User: The target is a bacterial YbaK/aminoacyl-tRNA synthetase-associated domain-containing protein.

Target sequence: MTRGEVEAWLKEKGIPFEVTEHEPVFTIEEMERLGLTKLGTVCKNLFLRDGKGTKHFLVVMREDRRADLKRLSAQLNASRLSFASAERLMKYLGLTQGAVTPLGILNDASHQVIVVLDKGLLGEKRLGIHPCENTATLWISCPDLLKVVELCGNPLIEENFD

Starting nanobody, numbered sequentially: DVQLVESGGGLVQPGGSLRLSCAASGRDSSINVLGWFRQAPGKEREFIGAIDLSDGTTYYALSEKGRFTISRDNSKNTLYLQMNSLRPEDTAVYYCAAMANLTYAVDELVEYWGQGTLVTVSS

Structure prediction before any mutation:
């Protein structure tokens, strides 16, 4: 799914958003250098799998939190979490390495990917996520992101990352 | 498990070139990206660039354009960093890294580090 298809889908569903275009970025530090972190709350997005490789988790967290896979495994009552392979990222979310985003669930035909939302994002009015490519940042409210998850039918878990 | 061994560091004059090598051995099916970092004295570790093992796509830090090139020899499982037009500011320990993906906070994503190879750029 292209950026244009994502934007068209959001418009069709009546979900407001804004877009900022930029050079490809792969780190939060690069987003800071481009001034993107001053426009809203930029999210870290991690694609994880359990030890059996049968469950997949798309974690959306505040940029100032660090991933702790052991703690998260316990919180989610999941077997040993690890990062999902590039093959799994493409298979389940249709995404490449630099473009991990919760909007990838639009590509999850079986709605198996479990969205894990950092409670620290609840109520945020401007979340920055990639629109399935790493040359733009899409700004959306957290309530509207949750509406996207609801419309797609994927499972949602809210967790404390403090 | 993956083991990473860097080589090719040394003393080089400003304006010179140097090619670093990283021999990767072992297996971990979660590893899809190999990359380079460096750490200058008194500074934080800095991302240089990476290569996607599945399709060979290279990625470079926004601040790093044009002087450094990442490549890989699949037959030898070796990652390279070609450094041209070297400057005294490039003096650092250079690290090879293996990670699952390259999405955010790359130091959090690195599962395996090499021990590093020192590059000194001095007249």
């Amino acid at each position: 799914m292209t950026r244009g298809e994502v934007e068209a889908w959001l418009k069709e569903k009546g979900i407001p958003f804004e877009v900022t275009e930029h050079e490809p970025v792969f780190t939060i530090e690069e987003m800071e250098r481009l001034g993107l972190t001053k426009l809203g709350t930029v999210c870290k997005n991690l694609f994880l799998r359990d030890g059996k490789g049968t469950k997949h988790f798309l974690v959306v967290m505040r940029e100032d939190r660090r991933a702790d896979l052991k703690r998260l495994s316990a919180q989610l009552n999941a077997s040993r979490l690890s990062f999902a392979s590039a093959e799994r990222l493409m298979k389940y979310l249709g995404l490449t390495q630099g473009a991990v985003t919760p909007l990838g669930i639009l590509n999850d035909a079986s709605h198996q990917v479990i969205v894990v939302l950092d409670k620290g994002l609840l109520g945020e009015k401007r979340l920055g996520i990639h629109p399935c490519e790493n040359t733009a940042t899409l700004w959306i409210s957290c309530p509207d992101l949750l509406k996207v998850v609801e419309l797609c039918g994927n499972p949602l878990i809210e967790e404390n990352f403090d | 498990d993956v083991q990473l061994v860097e080589s090719g560091g040394g003393l080089v004059q400003p304006g010179g070139s140097l090619r670093l090598s990283c021999a990767a051995s072992g297996r971990d099916s979660s590893i899809n990206v190999l990359g380079w970092f460096r750490q200058a004295p008194g500074k934080e570790r800095e991302f240089i660039g990476a290569i996607d093992l599945s399709d060979g796509t290279t990625y470079y830090a926004l601040s790093e354009k044009g002087r450094f090139t990442i490549s890989r020899d699949n037959s030898k499982n070796t990652l390279y960093l070609q450094m041209n037009s070297l400057r005294p500011e490039d003096t650092a320990v250079y690290y090879c890294a293996a990670m699952a993906n390259l999405t955010y906070a790359v130091d959090e994503l690195v599962e395996y580090w090499g021990q590093g190879t020192l590059v000194t750029v001095s007249s």

All structures and outcomes here are computed predictions, not measurements.

How does the first round, N32->K + A100->W in the binder, turn out?

Reply: It scores far below the starting design, which remains the incumbent. Originally, N32 in CDR1 rests against target S85 and A86, and A100 in CDR3 against target F83. The variant cannot be placed reliably on the target. Larger side chains may crowd this patch, but neither change can be blamed alone.

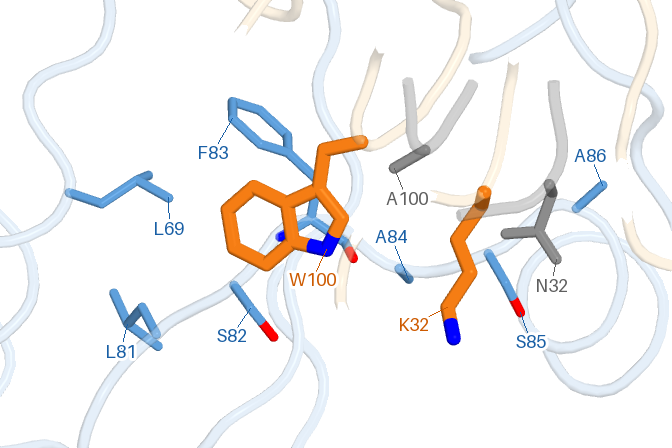
N32->K + A100->W near target F83, S85 and A86, with old side chains in gray, new ones in orange and target residues in blue. The close-ups each come from a single predicted structure, whose polar contacts are dashed; the text counts only contacts that most of the models share.

User: What about A105->E in CDR3?

Reply: It scores about level with the incumbent. Alanine only grazes target T27, I28 and K44. Glutamate lies against I28 and K44 and hydrogen-bonds to the target backbone, while binder Y104 loses its contact with I28. The cost of partly burying a charge may offset the gains.

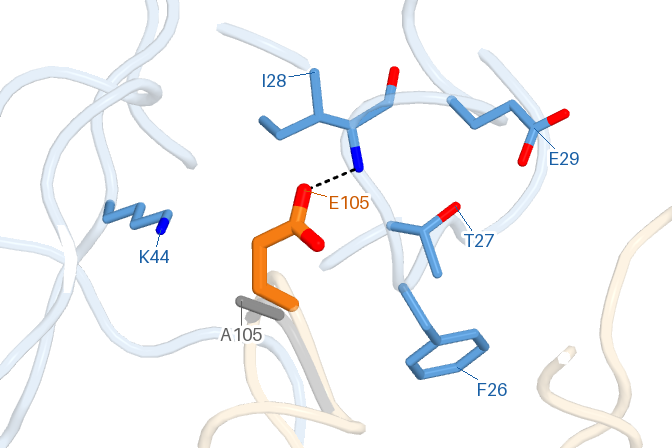
A105->E beside target F26, I28 and K44.

User: And V106->N, next along the loop?

Reply: The result is essentially a tie. Valine brushes target F26 and T27, and asparagine brushes T27 and K44. Neither engages firmly, which may explain why a polar replacement is tolerated.

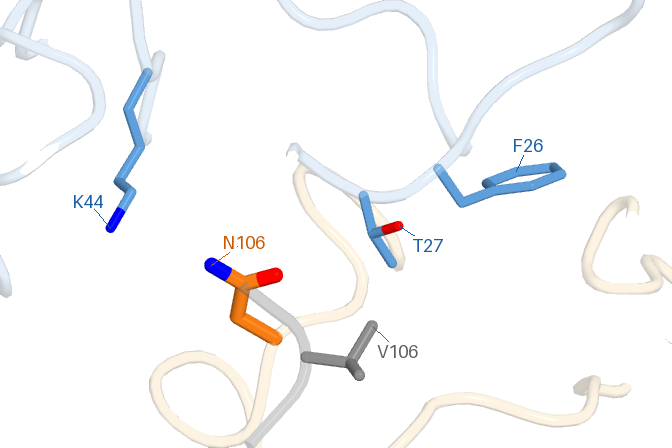
V106->N near target F26, T27 and K44.

User: What does S30->T do in CDR1?

Reply: It makes no real difference. Serine lightly touches target F83, and threonine is just as loosely placed by target R49 and S85. An added methyl group seems to offer little here.

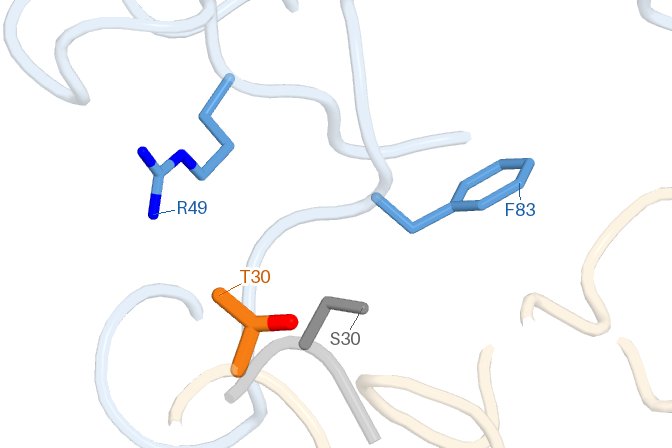
S30->T with target R49 and F83.

User: How does D107->T in CDR3 fare?

Reply: About even with the incumbent. Aspartate only skims target R66, and threonine has no stable partner, so the negative charge probably contributes little.

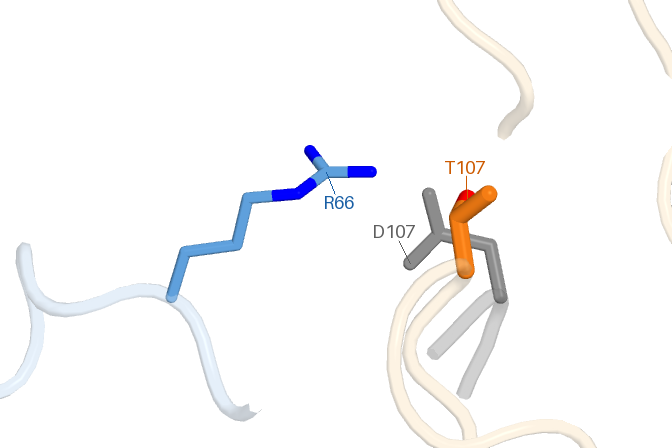
D107->T near target R66.

User: Suppose the change is A100->P + D107->L.

Reply: That also scores level. Position 100 trades alanine's packing against target F83 for a hydrogen bond between the proline backbone and that of target A86, perhaps an even exchange. Leucine at 107 finds no lasting contact.

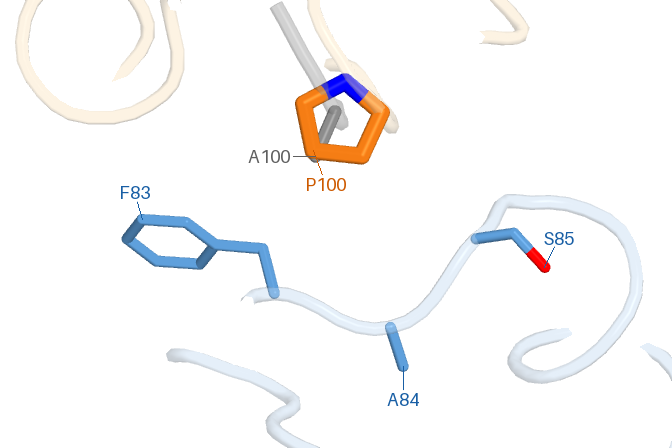
A100->P beside target F83, A84 and S85.

User: And S54->Y + D107->E?

Reply: Another tie, so the starting design stays. In CDR2, tyrosine reaches target A86 and E87, where serine has no regular partner. Glutamate at 107 stays unengaged, and binder E108 loses its salt bridge to target R66. Gains and losses may cancel.

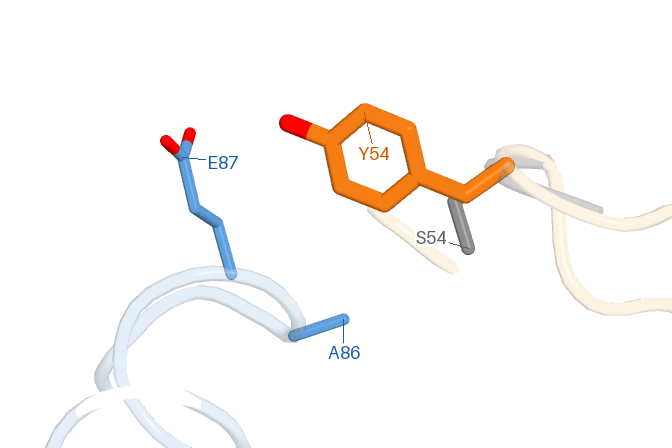
S54->Y with target A86 and E87.

User: What happens with Y59->R in CDR2?

Reply: It scores below the incumbent. Tyrosine lies against F26 in a target loop, and the arginine variant has no dependable modelled position. A flexible, charged side chain is probably a poor substitute for a ring beside that phenylalanine.

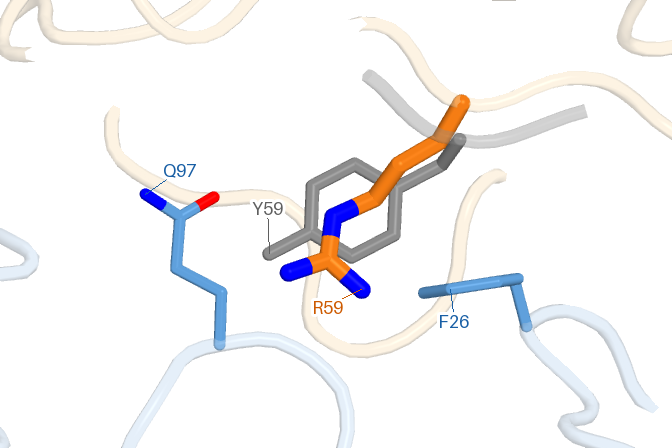
Y59->R near target F26 and Q97.

User: How about L102->N + L109->Y in CDR3?

Reply: This pair scores below the incumbent too. L102 sits against target F26 and L109 against target F83, but how the variant docks is uncertain. Lost hydrophobic contact at 102 or extra bulk at 109 could be responsible, and the round cannot separate them.

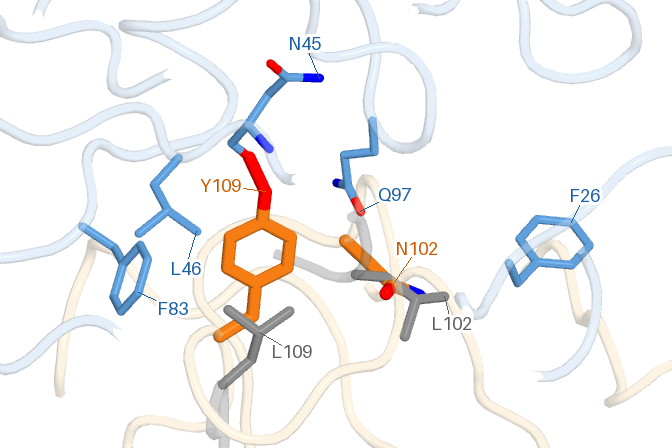
L102->N + L109->Y among target F26, L46, F83 and Q97.

User: What comes of S30->D + N101->Y?

Reply: It scores far above the incumbent and replaces it. Both original residues make only glancing contact. Now D30 forms a salt bridge with target R49 and leans on target S85. In CDR3, Y101 nestles among target F47, F83, A84, L89 and V100 and hydrogen-bonds to the backbone of that F47.

Tyrosine plausibly suits this pocket because its ring covers nonpolar surface while its hydroxyl can satisfy a backbone group. Binder D52 also gains a hydrogen bond to target Q97. The two changes share the credit.

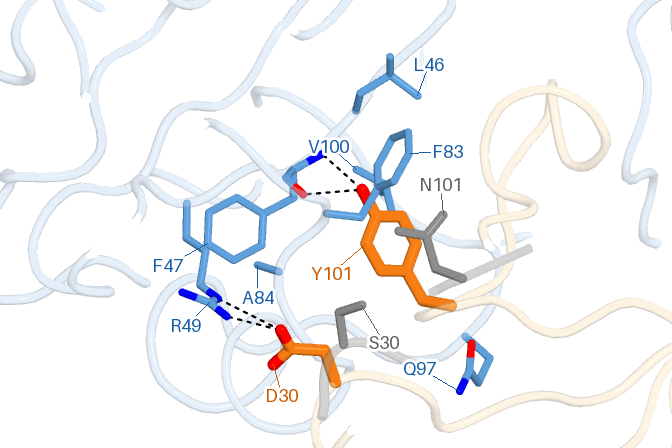
S30->D + N101->Y with target F47, R49, F83 and V100.

User: On this new incumbent, what does Y59->R do?

Reply: It scores far below. Tyrosine touches both F26 and Q97 of the target, whereas arginine keeps only F26. Binder Y101 also loses contact with target L89, and binder Y104 its hydrogen bond to target T137. This suggests that Y59 helps seat the wider interface.

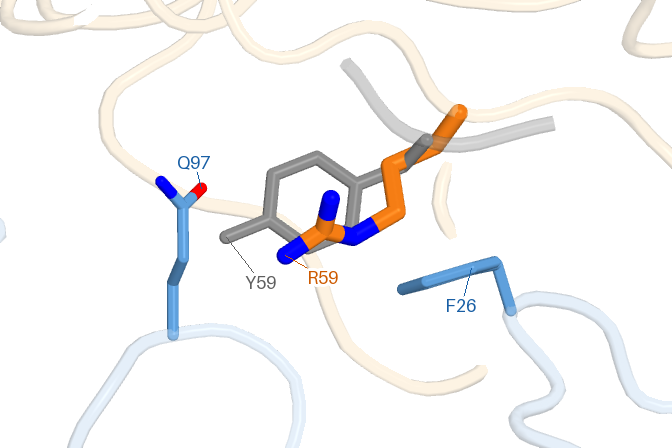
Y59->R beside target F26 and Q97.

User: And L109->A + E111->T in CDR3?

Reply: Together they score above the incumbent, and both are carried forward. Alanine keeps leucine's contact with F83 on a target strand, while threonine largely withdraws from that ring, which glutamate lies against. Less crowding, or less charge beside a nonpolar surface, might help, though the contacts alone do not explain the gain.

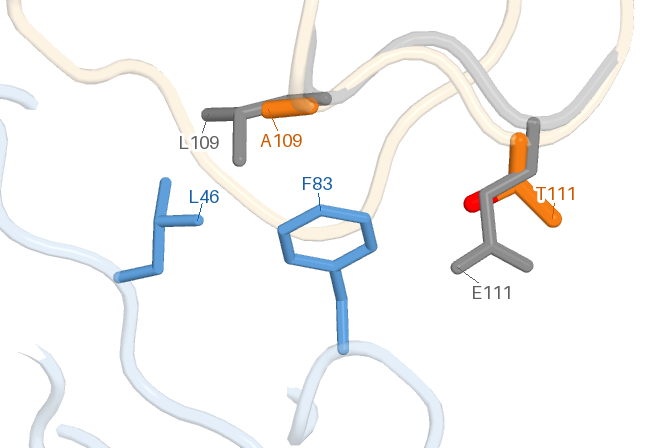
L109->A + E111->T near target L46 and F83.

User: Where does Y59->W + Y101->M land?

Reply: Far below the incumbent. Tryptophan holds target F26 but loses Q97, as arginine does. Methionine still meets target F47 and L89 and adds A86, but gives up F83, A84, V100 and the backbone hydrogen bond. Either tyrosine's mix of ring and hydroxyl may be missed, and neither change is isolated.

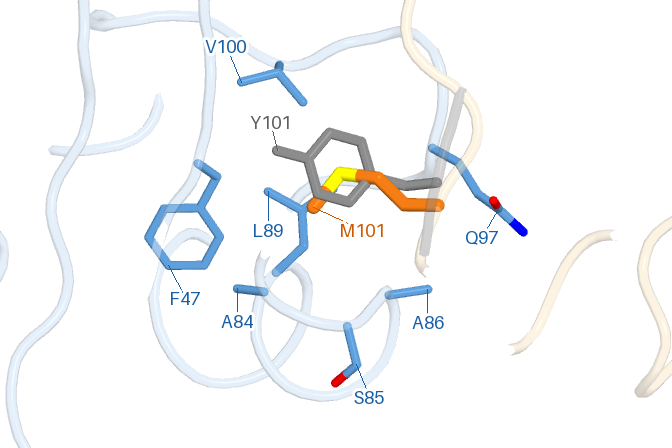
Y101->M among target F47, A86, L89 and V100.

User: What about Y101->M + Y104->I?

Reply: That combination scores below the incumbent. Methionine again lacks the hydrogen bond and reaches less of the pocket. At 104 in CDR3, tyrosine packs against target M31, V42 and H130, hydrogen-bonds to H130 and T137, and pairs its backbone with that of T27. Isoleucine touches target I28, M31 and H130 with none of those bonds. Lost polar anchoring at either position could account for the drop.

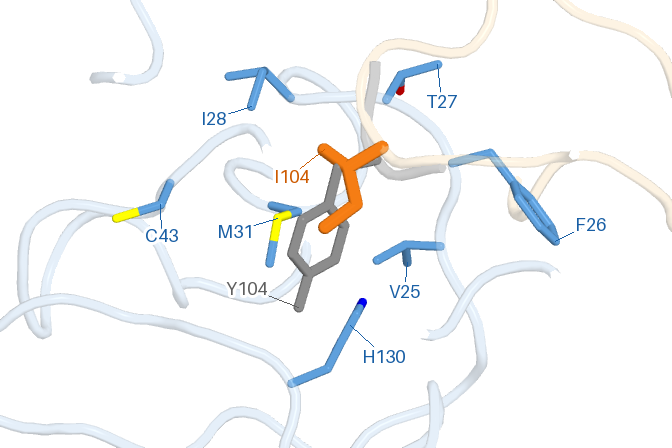
Y104->I near target T27, I28, M31 and H130.

User: And Y104->N by itself?

Reply: It scores above the incumbent and takes its place. Asparagine gives up tyrosine's contacts with target V42, H130 and T137, but keeps M31 and the backbone pairing with T27. It adds a backbone pairing with target I28 and a hydrogen bond to the backbone of target C43.

A compact polar residue may let the loop fit the target's main chain more closely. That apparently outweighs binder Y101 losing target A84 and binder T103 losing its bond to target N45.

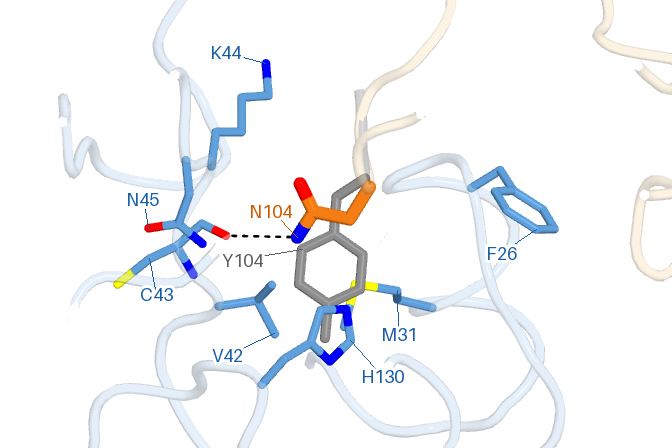
Y104->N with target M31, V42, C43 and H130.

User: How does E108->Q in CDR3 compare?

Reply: It scores about the same, so E108 stays. Glutamine loses the salt bridge to target K44 but still lies along K44 and R66. The charge pair seems to add little, as is common when water competes for both partners.

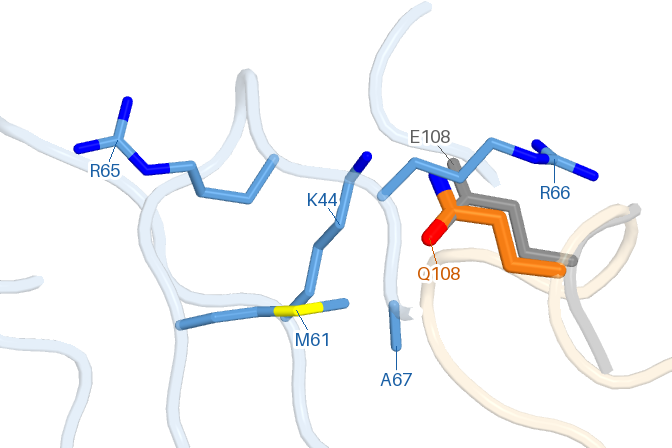
E108->Q beside target K44 and R66.

User: Which design ranks highest overall?

Reply: The one carrying S30->D + N101->Y + Y104->N + L109->A + E111->T. It scores far above the start, and its interface is predicted with confidence.

Its sequence: DVQLVESGGGLVQPGGSLRLSCAASGRDSDINVLGWFRQAPGKEREFIGAIDLSDGTTYYALSEKGRFTISRDNSKNTLYLQMNSLRPEDTAVYYCAAMAYLTNAVDEAVTYWGQGTLVTVSS

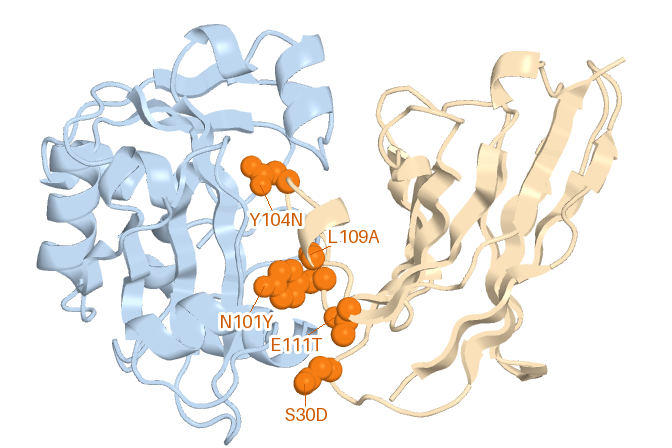
The whole final complex, with the target in pale blue, the binder in pale orange and side chains that differ from the start as orange spheres.

User: What does this target want from a binder?

Reply: The predictions favor tyrosine at binder position 101, filling the pocket of target F47, F83, L89 and V100, together with aspartate at 30 facing target R49. They favor another tyrosine at 59, spanning target F26 and Q97, a patch that binder L102 also covers. At 104 they prefer asparagine, in a stretch from 104 to 106 that hydrogen-bonds to the target backbone. Beside target F83, the smaller pair of A109 and T111 is preferred.

Binder position 107 tolerates varied side chains, and 108 does not appear to need its charge. The clearest thing to avoid is arginine at 59. Other disfavored changes are seen only in pairs: methionine at 101 with tryptophan at 59 or isoleucine at 104, lysine at 32 with tryptophan at 100, and asparagine at 102 with tyrosine at 109.